# Minibinder variants against a Lactobacillaceae aggregation promoting factor-like surface protein

Target sequence: MVTDVTSSLVSSNVTTAQASTKVSASQKKKIAKINAGLSKKQKKAKNWIAYHESRYNYRARNGHCYGRYQLLKSYLHGDYSPANQEKTANKYVKGRYGSWTKAKSFWQHHHWY

Starting minibinder, 74 residues: QSVRDEMRRRIRESFGVELSEEEFDRALREGLARFAEAAREGGVSPEEQARQYRENPLEERGFDAVLRQVRARV

A model of the two together, with the target as the first chain:
């Protein structure tokens, strides 16, 4: 929902379900490009982690962890957009686990990633 | 003031848990060991790990390691 409900009042603590689940067409295009190099299997694993970390919510807050993938906020470098979350999550997983399927396997054993 | 004190403060903010110095050191060591094991199992090259280090300060990676260990207990 891109309405005046997403105005200045929403920027603080009124991130409605519609605001938190809505991704603009521009962001969707960026996300598709960011994830284009992932195989179907890797995308499936990435979505699996997104569900278990945040139920797909790009605005999920948990202490110093933020967003769909519950990354440390500092890794986002002040850009909390869905596209940056997607890009940063890919880099995090590549650098730490090698792949999303490896990250999922790790999560299944340790209940975090 | 110290990096360790800042990390312990962030853990308290995130989970309401006050770690002793010994608990913090154990969580840091264990968290980093699990990350290292995961990298080996995933075939992550030293160059790829170095790229990650260039993008994020060591202190944030250390905090991440501790945060994940504490999160596993709650």
């Amino acid at each position: 929902m891109v309405t005046d409900v997403t105005s200045s009042l929403v920027s603080s603590n009124v991130t409605t379900a519609q605001a938190s689940t809505k991704v603009s067409a521009s962001q969707k295009k960026k996300i598709a490009k960011i994830n284009a190099g992932l195989s179907k299997k890797q995308k499936k694993a990435k979505n699996w982690i997104a569900y278990h970390e945040s139920r797909y919510n790009y605005r999920a807050r948990n202490g110093h962890c933020y967003g769909r993938y519950q990354l440390l906020k500092s890794y986002l470098h002040g850009d909390y957009s869905p596209a940056n979350q997607e890009k940063t999550a890919n880099k995090y997983v590549k650098g730490r686990y090698g792949s999303w399927t490896k990250a999922k396997s790790f999560w299944q054993h340790h209940h975090w990633y | 003031q110290s990096v360790r004190d800042e990390m312990r403060r962030r853990i308290r903010e995130s989970f309401g848990v006050e770690l002793s110095e010994e608990e913090f050191d154990r969580a840091l060591r264990e968290g980093l060991a699990r990350f290292a094991e995961a990298a080996r199992e995933g075939g992550v090259s030293p160059e790829e790990q170095a790229r990650q280090y260039r993008e994020n300060p060591l202190e944030e990676r250390g905090f991440d390691a501790v945060l994940r260990q504490v999160r596993a207990r709650v």

The site on this surface protein includes an aromatic patch (target Y97, F106, W112) facing binder helix 2, and a helical stretch (target K91 to G95) facing helix 3. Binder helix 4 runs past target L72, S74 and Y75 and forms salt bridges with target R96 and E53, while helix 1 meets target H64.

All structures and binding effects here are computed, not measured. Each variant mutates the baseline, the best binder so far.

## 1. E60K/F63M

Looking at E60K/F63M, the predicted binding verdict is strongly unfavorable. In the baseline, binder E60 hydrogen-bonds to target S74, and binder F63 rests against target H64 and L72. The variant cannot be placed reliably, and either the charge reversal or the missing ring could be responsible.

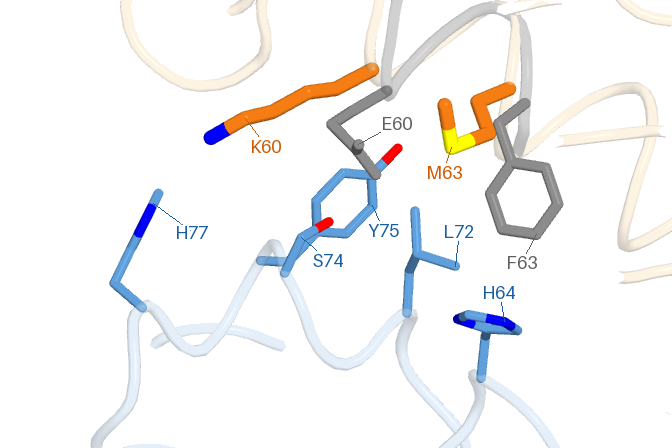
E60K/F63M overlaid on the baseline pose, with old side chains gray, new ones orange and target H64, L72 and S74 blue. Each close-up shows one of several predicted models, with close polar atoms joined by dashes; the description keeps to bonds found in a majority of the models.

## 2. F35L

For F35L, predicted binding to the target is much lower. Binder F35, in helix 2, lies against target R96 and W112, and the variant has no dependable pose. Leucine is still hydrophobic, which suggests that this position needs the size or flat face of an aromatic ring.

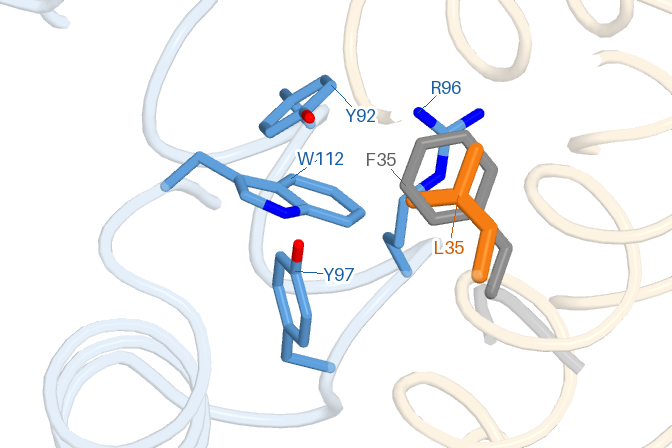
F35L overlaid on the baseline pose, beside target Y92, R96, Y97 and W112.

## 3. F35E/E60H/R71V

With F35E/E60H/R71V applied, binding is expected to be greatly reduced. The binder trades its F35 ring for a charge and gives up the side chains that hydrogen-bond to target S74 and pair with target E53. No convincing complex emerges. Given F35L, losing the ring may be enough.

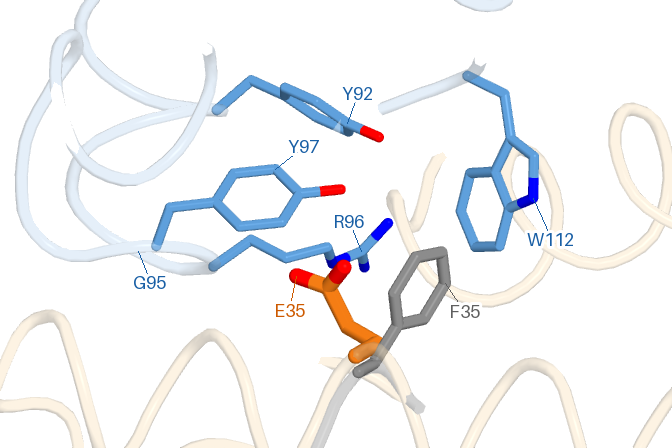
F35E overlaid on the baseline pose, near target R96, Y97 and W112.

## 4. R10W/V44D/N56Y

R10W/V44D/N56Y is predicted to destabilize the complex severely. In the baseline, binder R10 meets target H64, while binder loop residues V44 and N56 meet target G95/Y97 and Y75/H77, respectively. A carboxylate may suit valine's nonpolar contact poorly, but the variant's placement is too uncertain to tell.

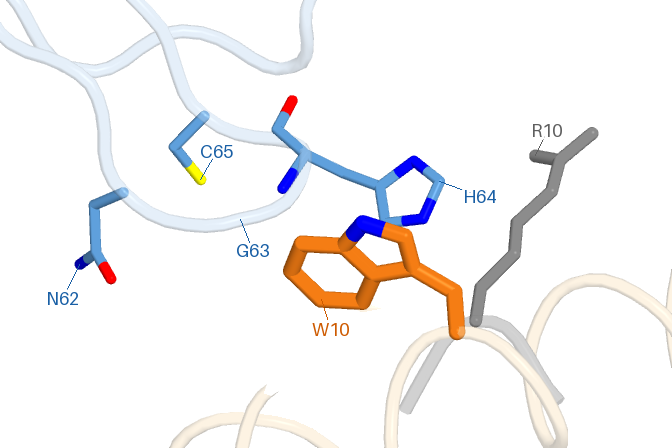
R10W overlaid on the baseline pose, beside target N62 to C65.

## 5. N56D/F63Y

Looking at N56D/F63Y, the computed binding verdict is unfavorable. Binder N56, which hydrogen-bonds to target H77, becomes charged, and the ring against target H64 and L72 gains a hydroxyl. Without a trustworthy pose, the cause stays open.

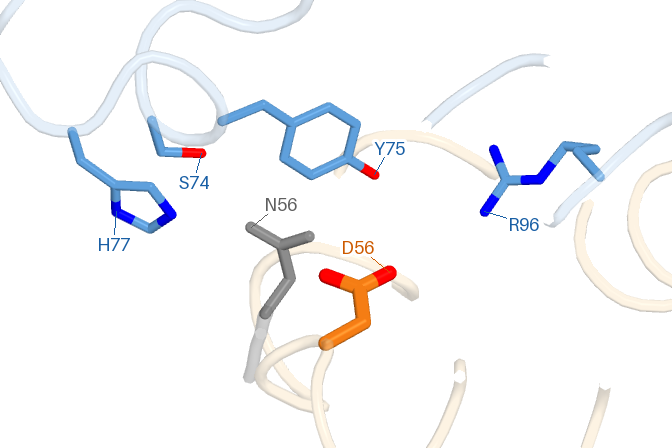
N56D overlaid on the baseline pose, near target S74, Y75 and H77.

## 6. R34L

For R34L, predicted binding is much higher. Binder R34, in helix 2, lies against target F106 and W112 and hydrogen-bonds to target H110. Leucine gives up that bond and nestles against all of these rings, so the patch probably prefers a compact nonpolar group to a charge. Elsewhere, binder R51 reaches target K91, and binder N56 loses its bond to target H77. R34L enters the baseline.

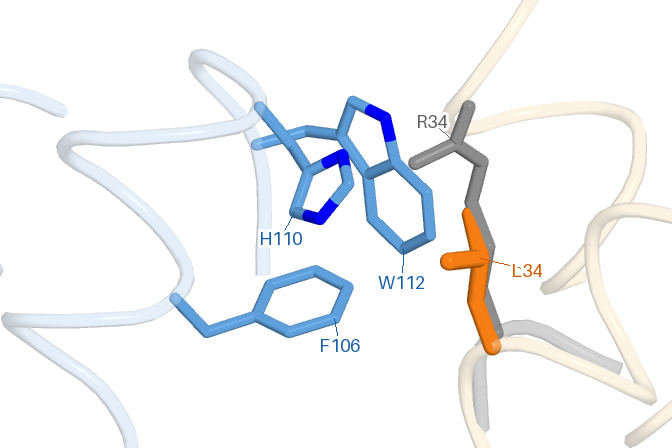
R34L with target F106, H110 and W112.

## 7. N56F/E60Q/R68F

With N56F/E60Q/R68F applied, binding is expected to be reduced. Binder F56 adds contact with target T88, K91 and Y92, while binder Q60 keeps the bond to target S74 but leaves target L72. In helix 4, binder F68 meets target H110 and W112 but cannot replace arginine's hydrogen bonds to the backbone of target Q70 and Y113. That loss may outweigh the added packing, although no mutation is isolated.

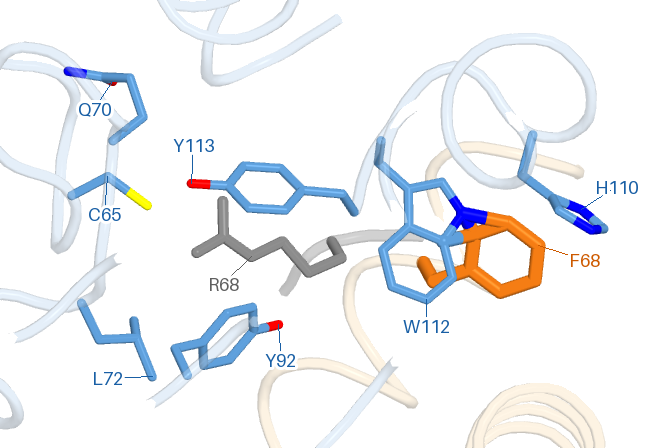
R68F with target Q70, H110, W112 and Y113.

## 8. R71H

R71H destabilizes the modelled complex. Binder R71, late in helix 4, forms a salt bridge with target E53, whereas histidine finds no lasting partner. It is probably too short and too weakly charged to substitute. Binder Q69 also loses contact with target W112.

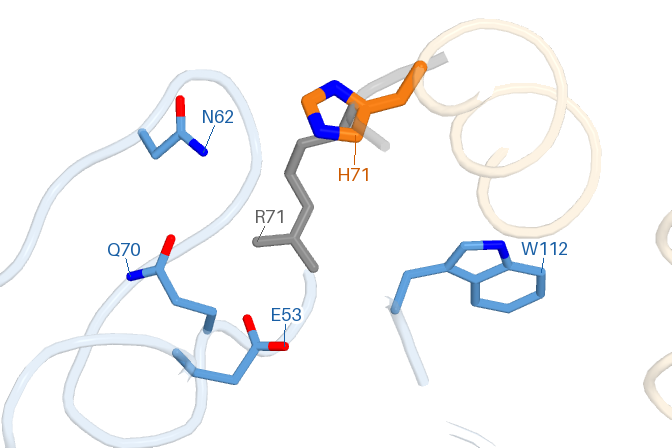
R71H with target E53, N62, Q70 and W112.

## 9. G42R

Looking at G42R, the predicted binding verdict is strongly unfavorable. Binder G42, at the end of helix 2, only grazes target Y97, G98 and K102. The variant has no reliable placement. Arginine may crowd this close approach, or the binder backbone may need glycine to turn.

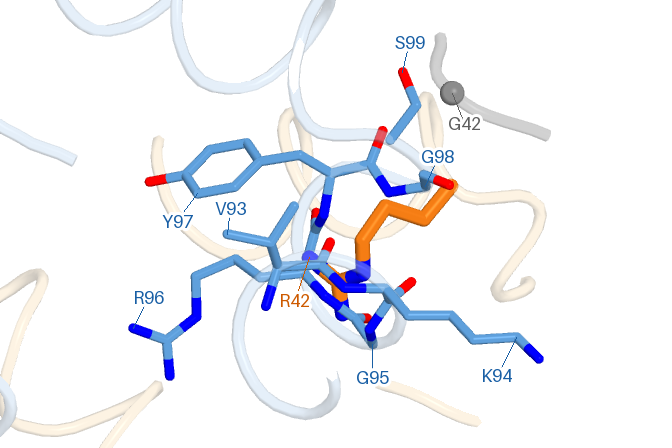
G42R overlaid on the baseline pose, beside target V93 to S99.

## 10. F35Y/R61L/Q69I

For F35Y/R61L/Q69I, computed binding is higher. Binder Y35 keeps a ring against target R96 and W112, reaches target Y97, and adds hydrogen bonds to target Y92 and R96. In helix 4, binder L61 settles against target Y75 and removes a positive charge near target R96. Binder I69 touches target W112, as glutamine does.

The new hydroxyl and the removed charge are both plausible contributors, and the gain comes despite loss of the salt bridge from binder R71 to target E53. All three mutations enter the baseline.

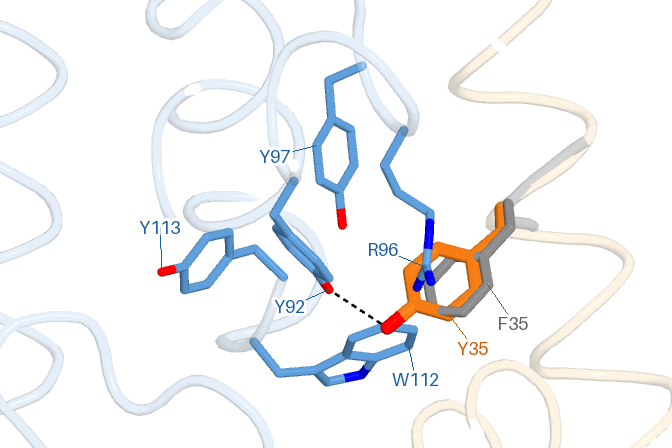
F35Y with target Y92, R96, Y97 and W112.

## 11. D64F/R71Y

With D64F/R71Y applied, binding is expected to fall sharply. Binder D64, in helix 4, hydrogen-bonds to target Y75 and pairs with target R96. Phenylalanine contacts target L71, L72, Y75 and Y92 but supplies neither polar interaction. Binder position 71 makes only marginal contact before and after, so the lost carboxylate is the likelier cause, though it is not tested alone.

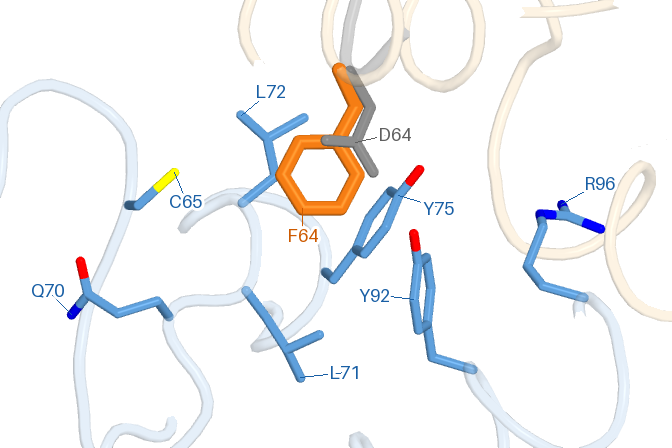
D64F with target L71, L72, Y75, Y92 and R96.

## 12. F63W/A72L

The predicted outcome of F63W/A72L is a less stable complex. In helix 4, binder W63 keeps contact with target L72 but loses target H64. Binder L72 reaches target H111 and W112, where alanine only brushes the latter. Binder R51 also lets go of target K91, so the added bulk may shift how the binder sits.

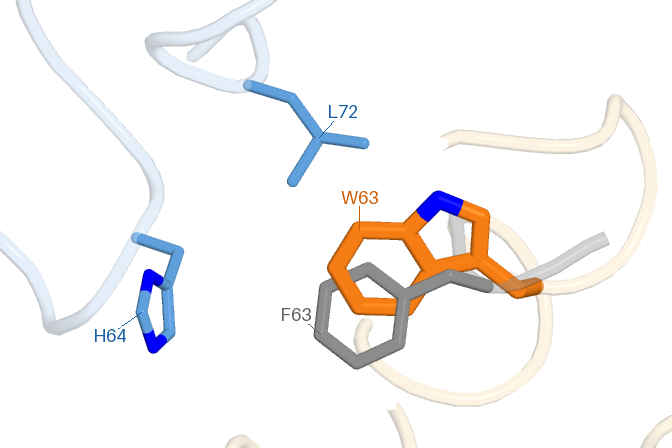
F63W with target H64 and L72.

## 13. R10E/I69Q

Looking at R10E/I69Q, the predicted binding verdict is favorable. In helix 1, binder E10 largely withdraws from target H64, while the restored binder Q69 stays against target W112. Binder L61 moves from target Y75 to R96, and binder E60 and L67 gain target Y75 and H64, respectively.

The mutated residues' contacts do not explain the gain, though a more negative binder may suit this lysine-rich target. Both mutations are carried forward.

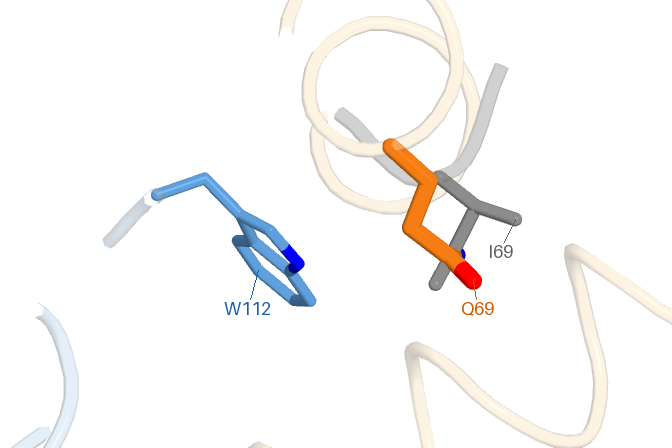
I69Q with target W112.

## 14. Y35K/A38M

For Y35K/A38M, predicted binding is far lower. Lysine removes binder Y35's ring and the hydroxyl within reach of target Y92, R96 and the Y113 backbone. Methionine adds bulk where binder A38 fits against target Y97 and F106. No credible pose results, as with the other nonaromatic residues at binder position 35, although crowding could contribute.

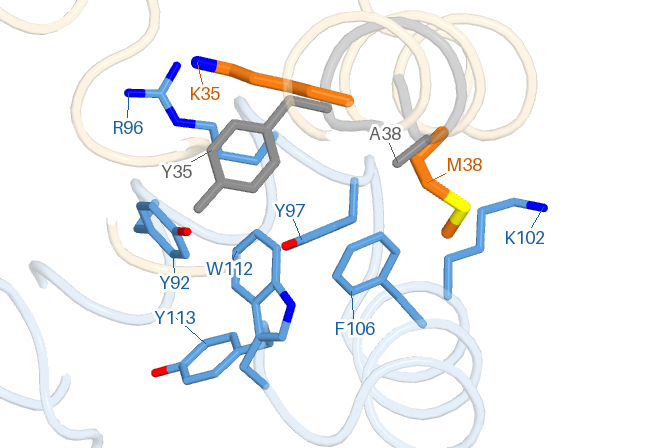
Y35K/A38M overlaid on the baseline pose, near target Y92, R96, Y97, F106 and W112.

## 15. E10N/V44N/A72G

With E10N/V44N/A72G applied, binding is expected to be greatly reduced. Binder N10 regains target H64, and binder N44 trades valine's packing against target G95 and Y97 for hydrogen bonds to the backbone of target K94 and G95. Binder G72 loses target W112 and may loosen helix 4. The new polar contacts apparently do not repay the lost packing.

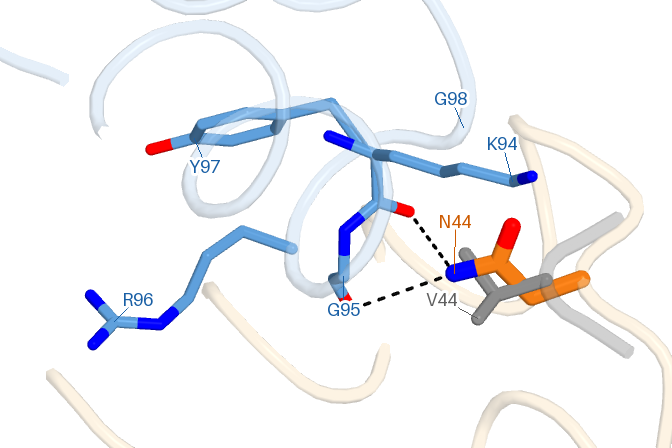
V44N with target K94, G95 and Y97.

## 16. N56M

N56M is predicted to destabilize the complex. Methionine keeps this binder loop's contact with target Y75 and adds target Y92. Nearby, binder Q52 gains hydrogen bonds to the target backbone, but binder E48 loses target G95 and binder L61 loses target R96. This mixed exchange does not clearly explain the result.

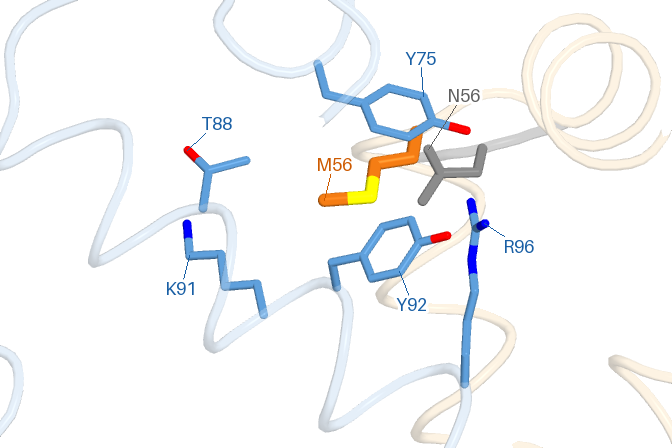
N56M with target Y75, Y92 and R96.

## The best design

The best design is variant 13, which differs from the start by R10E/R34L/F35Y/R61L. Its predicted binding is far better than the start's, and its interface is modelled with confidence.

Final sequence: QSVRDEMRREIRESFGVELSEEEFDRALREGLALYAEAAREGGVSPEEQARQYRENPLEELGFDAVLRQVRARV

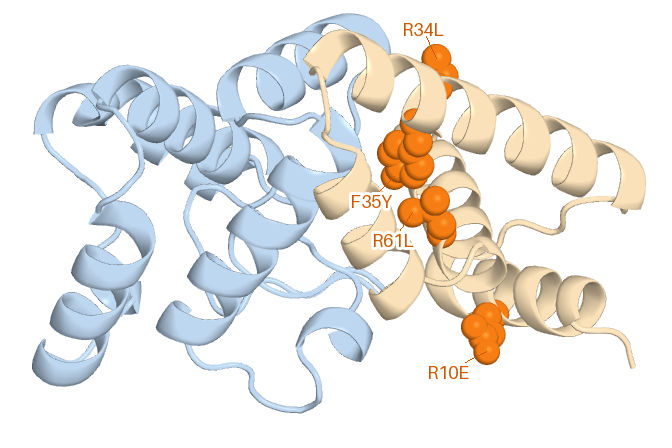
The final complex, with the target pale blue, the binder pale orange and the side chains of R10E/R34L/F35Y/R61L as orange spheres.

## What this target wants from a binder

The predictions most clearly favor two features of binder helix 2: leucine at 34 against target F106, H110 and W112, and an aromatic ring at 35 against target R96 and W112. Tyrosine there also offers hydrogen bonds. Glycine is preferred to arginine at binder position 42, and combined mutations suggest keeping 38 small and 44 nonpolar.

Along binder helix 4, the favored designs keep polar partners: E60 for target S74, D64 for target Y75 and R96, R68 for the target Q70 backbone, and R71 for target E53, although that last bridge comes and goes. Binder L61 and E10 belong to improved variants but are not tested alone.

The predictions argue against removing the ring at binder position 35, replacing binder N56 or F63, and trading helix 4's charged partners for aromatic bulk. Several such variants touch more of the target and are still predicted to bind less well.